The target is a thioredoxin-dependent peroxiredoxin from Micrococcales, an enzyme that reduces peroxides. Its site has two main parts: a loop running into the start of a helix, and a hairpin of strands bearing both nonpolar and basic side chains.

Target sequence: MAQLEVGQQAPEFTLKNQHGDAVSLSDLRGSKVVLWFYPEAMTSACRSQACDFRDSFGPLEAAGYTVVGVSRDSVEKLASAAETDGLQYTLLSDPDHEVHEQYATWGEKSMYGRTVIGVKRSTFVLDEHGVITHTFYNTKAKGHLAMLNKRLAFGE

Starting design, a helical minibinder of 94 residues: SEINELTEFFLILLEEGDESADDFEDYLIDVLHQFPNKEEQVEFLKGLLEHMKKEGIDPELVEEFEKVLKRFEENGDIDEIVDFLRQIFEAKNQ

Folding the sequences together gives this model.
Amino acid sequence: MAQLEVGQQAPEFTLKNQHGDAVSLSDLRGSKVVLWFYPEAMTSACRSQACDFRDSFGPLEAAGYTVVGVSRDSVEKLASAAETDGLQYTLLSDPDHEVHEQYATWGEKSMYGRTVIGVKRSTFVLDEHGVITHTFYNTKAKGHLAMLNKRLAFGE
Amino acid sequence: SEINELTEFFLILLEEGDESADDFEDYLIDVLHQFPNKEEQVEFLKGLLEHMKKEGIDPELVEEFEKVLKRFEENGDIDEIVDFLRQIFEAKNQ
Repeated sequence: MAQLEVGQQAPEFTLKNQHGDAVSLSDLRGSKVVLWFYPEAMTSACRSQACDFRDSFGPLEAAGYTVVGVSRDSVEKLASAAETDGLQYTLLSDPDHEVHEQYATWGEKSMYGRTVIGVKRSTFVLDEHGVITHTFYNTKAKGHLAMLNKRLAFGE
Repeated sequence: SEINELTEFFLILLEEGDESADDFEDYLIDVLHQFPNKEEQVEFLKGLLEHMKKEGIDPELVEEFEKVLKRFEENGDIDEIVDFLRQIFEAKNQ
């Protein structure tokens, strides 16, 4: 899967959110989008990042962004995660990793000279027309929102 | 076997890994999801537990691992076992 490029139209998808409702990427036209892919809800790193997005949600909305998280978790697990940590933004379920593949966030990863296949923590920023303005592949969970704020200037 | 090799590799990581705890967590999540079923996930985790027992590692950690693993066998949810092993990694390498 080739990595996506700035200026490209983001691949279209429809996934169920934490409420069981279908959400299409095209439904978000008119807003800028922060589209965030992560490995597993409720694990320490992912939970910390999800809470950072929660805490930045107001500033992001004020700057014209909406936040959408995507993982392989079931709708039921995403509902539980949202309730537990008070997550107000959209969480989408991609259990078959098909949308992950379209975004090149699924594939071979290397650690300690060993290869695994899994989710590559990644963030995409889309304009109001669904065109990619930023790509961040293989991101670290810690400090991610501070990095995004620096690039997008939403907390100023 | 592959499970034995993964077990030995994770024992090295838990004792001597120099990656961040976030990277360890992400890698462990990926490894667990590569097993085709919960039974093989349990086999891998029991291998880690057996090694900890043989090495005489902190009996309180062994007891806690046994409790967490029993809950994993019942519910199939990896987040608690991932967080437990992450905490061991942090204690050894931070």

Binder helix 2 spans the site, from target Pro39–Ala45 to the hairpin at Lys109–Val119. Helix 5 flanks the loop, and helix 1 the hairpin. All structures and outcomes here are computed, and only experiments could confirm them.

The first variant is E25Q/I78H. Binder Glu25 hydrogen-bonds to target Thr43 and the backbone of Ser44 and Ala45, while binder Ile78 rests against target Glu40. Predicted affinity is far lower than for the start, which remains the running best. No reliable complex emerges, so contacts cannot divide the blame.

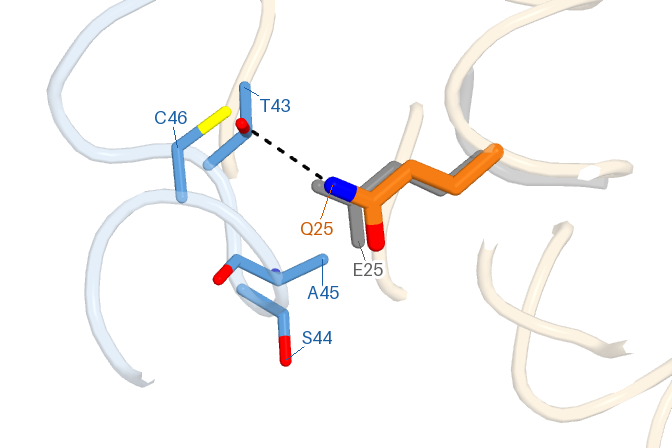
E25Q beside target Thr43, Ser44, Ala45 and Cys46, with the old side chain gray, the new one orange and target residues blue. These views use one predicted model apiece and draw its polar contacts as dashes; the text follows the consensus of the predictions, so the two can differ.

D23N/E25S/Q34R alters the same glutamate and two other helix 2 residues: Asp23, which grazes target Met111, and Gln34, which meets target Val116 and bonds to the Ile117 backbone. Predicted affinity is again far lower, and the binder's placement is uncertain. Serine may be too short to reach the glutamate's partners, though it is not tested alone.

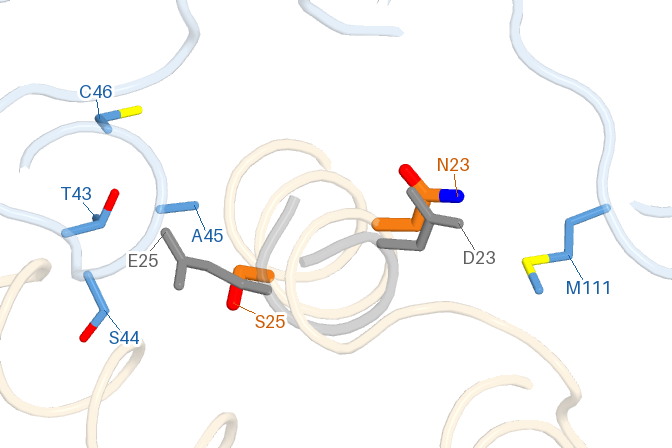
E25S and D23N with target Thr43 to Cys46 and Met111.

Y27W/D30M/V31L changes the side of helix 2 facing the hairpin. Tyr27 lies against target Met111 and Val116, Asp30 touches Val116 and pairs with target Lys109, and Val31 brushes Val116. Predicted affinity is about the same, and the changes are dropped. Tryptophan bonds to the backbone of target Arg114, methionine extends along the strand to Lys120, and leucine meets Val116. The added packing may only offset the loss of Asp30's salt bridge.

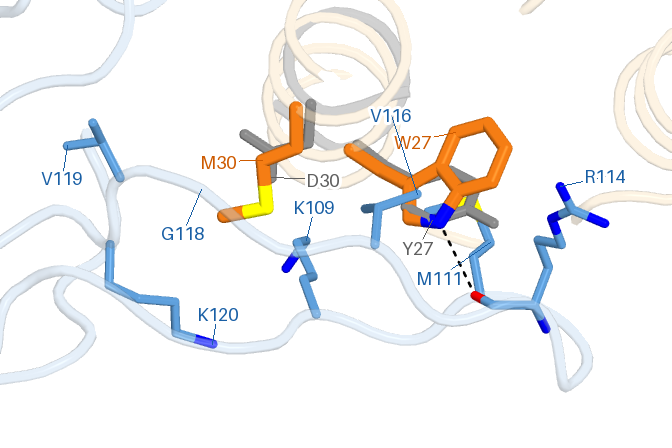
D30M and Y27W among target Lys109, Met111, Arg114, Val116 and Gly118 to Lys120.

V31N/D77E/R86Q replaces the binder's peripheral Val31, its loop residue Asp77, which has no steady partner, and Arg86, which leans on target Ser44. The variant has lower predicted affinity. Without a dependable bound structure, the cause stays open.

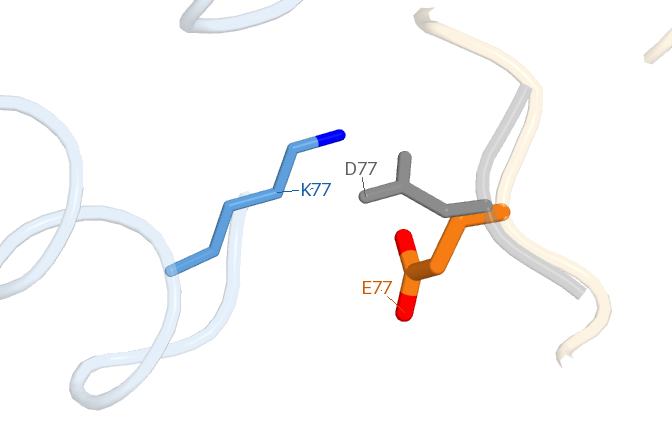
The binder change D77E near target Lys77.

E25Q/R86H changes two residues that converge on target Ser44, from helices 2 and 5. Predicted affinity comes out lower. The model finds no settled binding arrangement, and this pair alone cannot show which change is responsible.

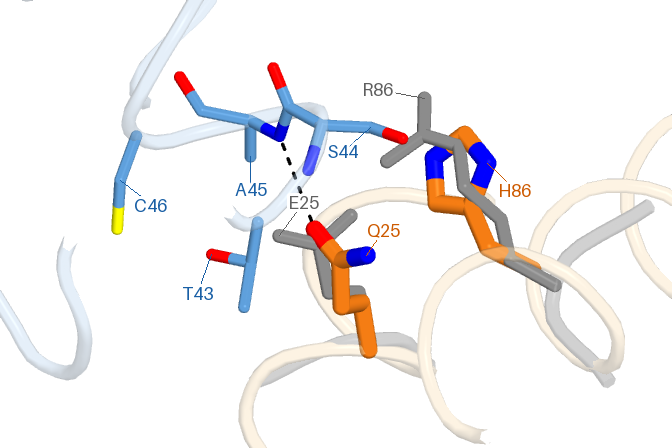
E25Q and R86H around target Thr43, Ser44, Ala45 and Cys46.

E25Q by itself removes the charge from the side chain bonded to target Thr43, Ser44 and Ala45. Predicted affinity is lower, with no trustworthy complex. Backbone NH groups at the start of a helix attract carboxylates, so the starting design plausibly relies on this charge as an anchor.

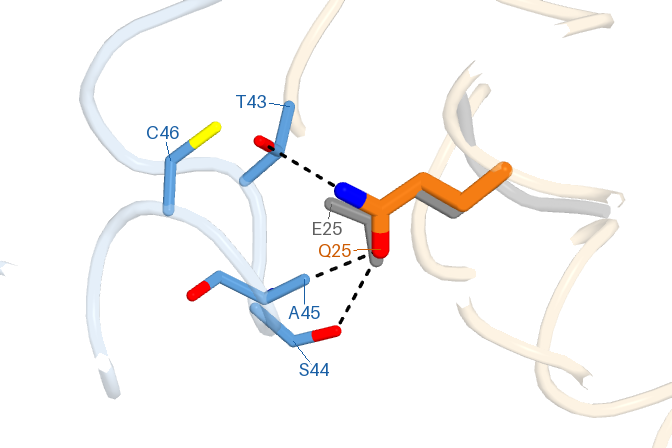
E25Q facing target Thr43 to Cys46.

In E5Q/D23L, the outgoing Glu5 of helix 1 and Asp23 of helix 2 only skim target Arg114 and Met111, respectively. The result is lower predicted affinity and an unresolved interface. Losing two acids might weaken attraction to the basic hairpin, but such faint contacts explain little.

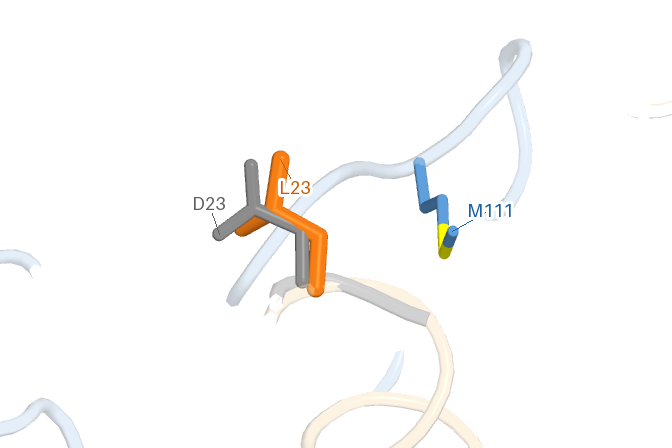
D23L beside target Met111.

E19D/D26S shortens the binder's loop residue Glu19, which lies on target Met111 and Tyr112, and replaces Asp26, the salt-bridge partner of target Arg121. Predicted affinity is far lower. No reliable structure results; the lost charge pair is a reasonable suspect, although neither change is isolated.

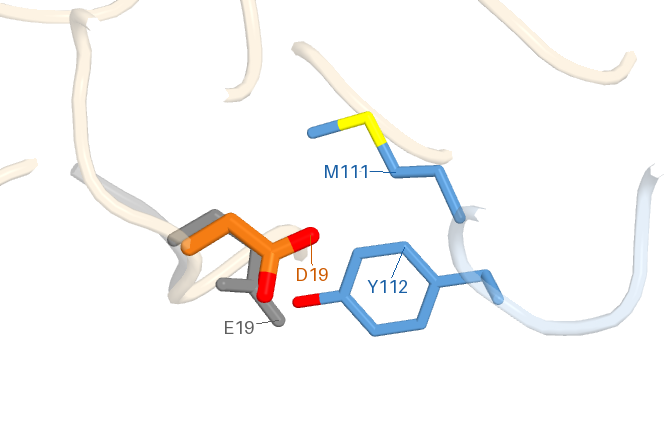
E19D with target Met111 and Tyr112.

D83N/R86H acts on helix 5, where Asp83 bonds to the backbone of target Ser44 and Arg86 touches the same serine. Predicted affinity is higher, and this variant becomes the running best. Asn83 bonds to the backbones of both target Met42 and Ser44 and presses against Thr43, while His86 stays on Ser44. Across the interface, binder Tyr27 gains contacts with target Tyr112 and Arg114. An amide can both donate and accept hydrogen bonds, which may suit this exposed backbone, but the gain belongs to the pair.

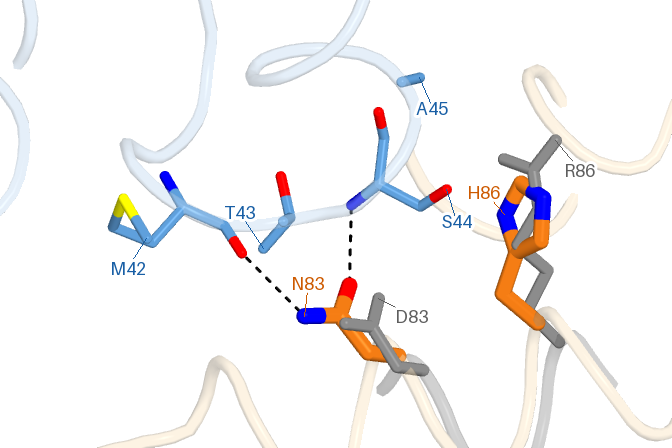
D83N and R86H along target Met42 to Ala45.

On this background comes E25Q/Y27F. Binder Glu25 still holds target Thr43 to Ala45, and Tyr27 contacts target Met111, Tyr112 and Val116 while bonding to Arg114. The pair gives higher predicted affinity, and both changes are kept. Gln25 preserves the backbone hydrogen bonds, Phe27 stays on Met111 and Val116, and helix 1 gains hairpin contacts. Since E25Q alone was unfavorable earlier, either phenylalanine outweighs its cost or the revised helix 5 may make the charge dispensable.

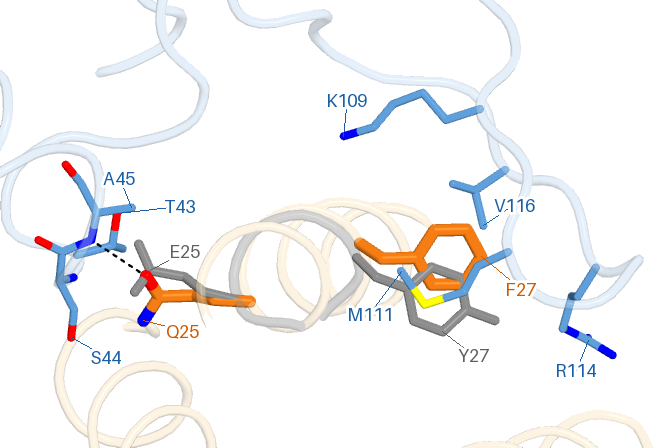
E25Q and Y27F with target Thr43 to Ala45, Lys109, Met111, Arg114 and Val116.

D79V replaces a helix 5 aspartate lying against target Met42. Predicted affinity is higher, making this the running best. Valine contacts both Met42 and Thr43, and a nonpolar group probably fits beside methionine better than a carboxylate, which is costly to withdraw from water.

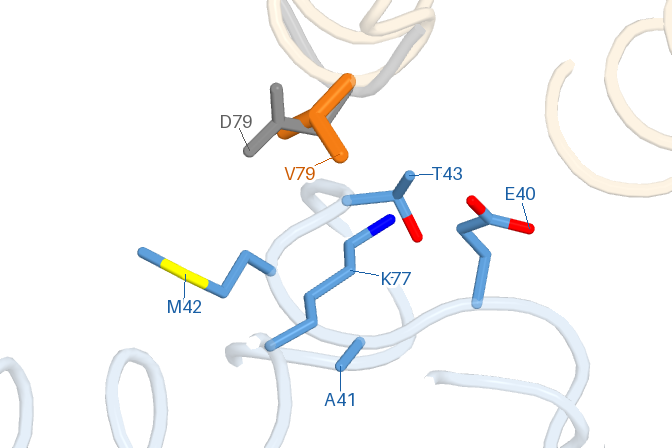
D79V near target Glu40 to Thr43 and Lys77.

E2P/T7A changes two helix 1 residues with no steady target contact. Predicted affinity is higher, and both are carried forward. The new residues do not engage the target either, so contacts leave the gain unexplained; an effect on the helix itself is possible.

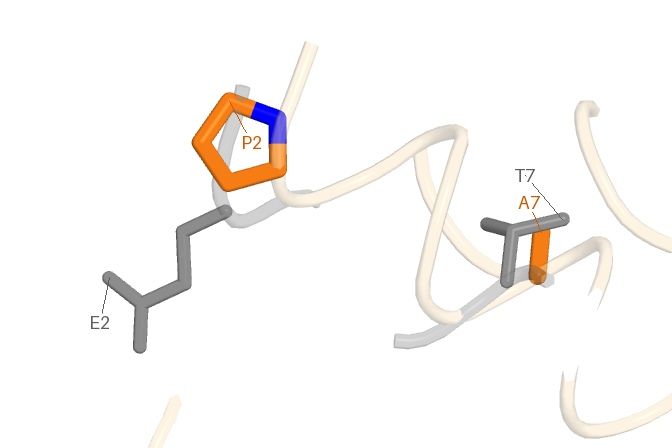
E2P and T7A, with no target residue close enough to draw.

In F9M/N75T/D77E, binder Phe9 starts against target Tyr112 and Arg114, Asn75 in helix 4 has no steady partner, and Asp77 by now pairs with target Lys77. This variant has higher predicted affinity and takes over as the running best. Met9 retains only Arg114, while Glu77 keeps the salt bridge but approaches the like charge of target Glu40. These contacts offer no clear reason for the gain.

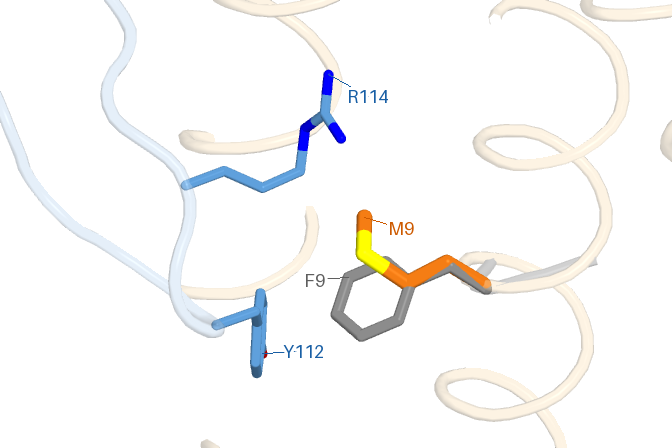
F9M beside target Tyr112 and Arg114.

M9H/F84V exchanges the methionine resting on target Arg114 and a helix 5 phenylalanine that lacks steady target contact. Predicted affinity is lower. His9 scarcely reaches the arginine, and Val84 gains no partner. Lost packing on Arg114 could be responsible, as could disturbed packing within the binder.

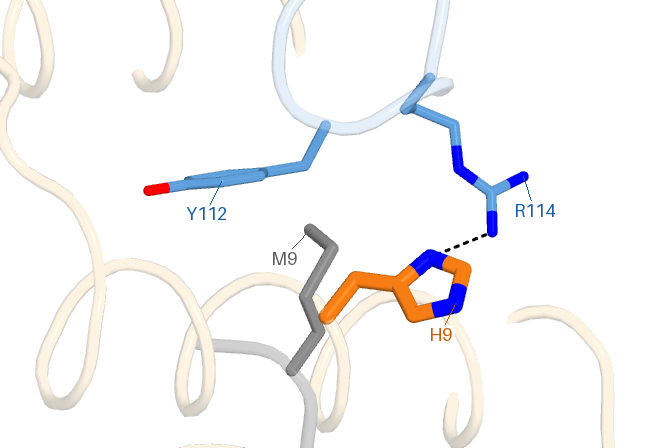
M9H beside target Tyr112 and Arg114.

V31E puts an acid where helix 2 lightly meets target Val116. Predicted affinity is lower, so valine stays. Glu31 forms a salt bridge with target Arg114 and touches Val116, but binder Phe27 loses target Tyr112. The new ion pair may not repay that loss and the cost of placing a charge beside nonpolar surface.

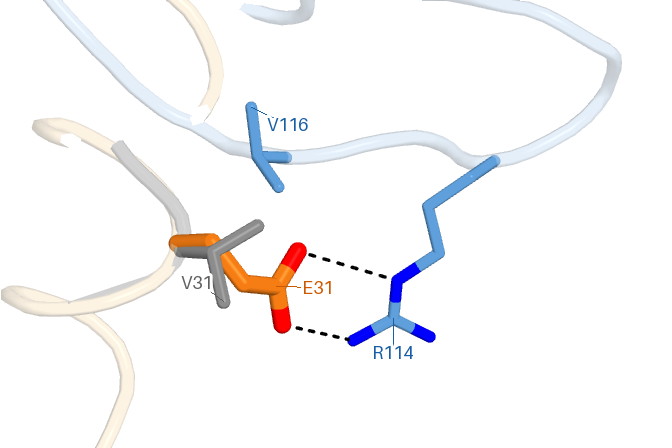
V31E with target Arg114 and Val116.

L13V/K46R/I78H involves binder Leu13, on target Tyr112; Lys46, in helix 3 without a steady partner; and Ile78, on target Glu40. Predicted affinity is lower, and the changes are discarded. Val13 keeps its contact and His78 adds a hydrogen bond to Glu40, yet binder Phe27 and Val82 lose target Tyr112 and Thr43, respectively. Looser packing may outweigh the new bond. Both variants containing I78H fare poorly, though neither isolates it.

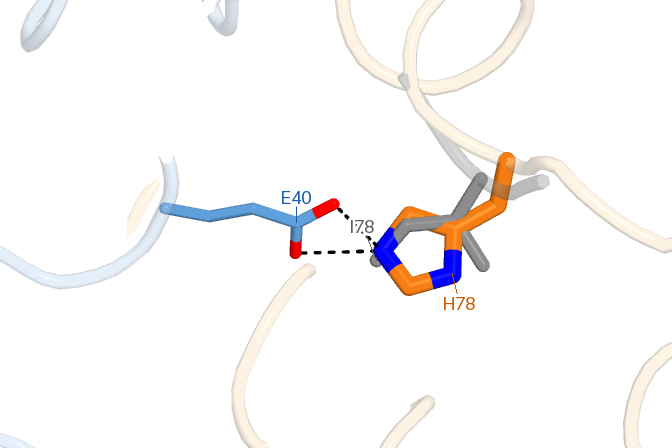
I78H beside target Glu40.

The best design overall is E2P/T7A/F9M/E25Q/Y27F/N75T/D77E/D79V/D83N/R86H, with far higher predicted affinity than the start and a confidently modelled interface.

Final sequence: SPINELAEMFLILLEEGDESADDFQDFLIDVLHQFPNKEEQVEFLKGLLEHMKKEGIDPELVEEFEKVLKRFEETGEIVEIVNFLHQIFEAKNQ

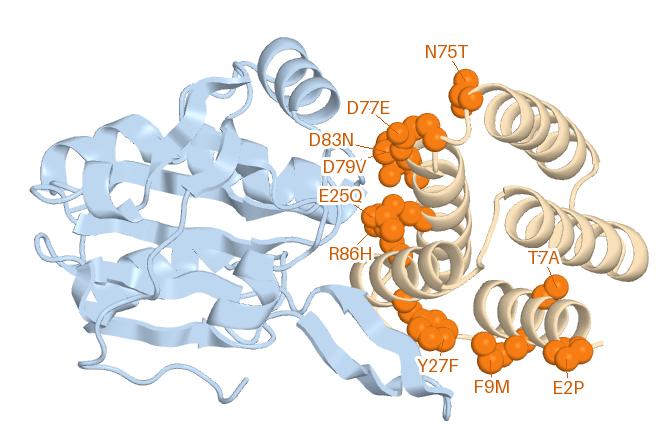
The final complex, with the target pale blue, the binder pale orange and side chains that differ from the start as orange spheres.

The predictions favor a binder that hydrogen-bonds to the target backbone from Met42 to Ala45 and surrounds those bonds with nonpolar packing. Binder positions 25 and 83 supply the bonds: asparagine at 83, accompanied by His86, and glutamate at 25, with glutamine favored only alongside Phe27 and the revised helix 5. Ile29, Ile78, Val79 and Val82 supply the packing, with Val79 the best supported choice.

At the hairpin, the favored designs hold an aromatic ring at binder position 27 against target Met111, Tyr112 and Val116, with nonpolar residues at 9, 13 and 31. They also retain binder Asp26 and Asp30 opposite target Arg121 and Lys109, although Asp30 appears replaceable when packing grows. The predictions disfavor an acid at 31 and, less certainly because other changes came with them, serine at 25 or 26, loss of the acid at 23, and histidine at 9 or 78.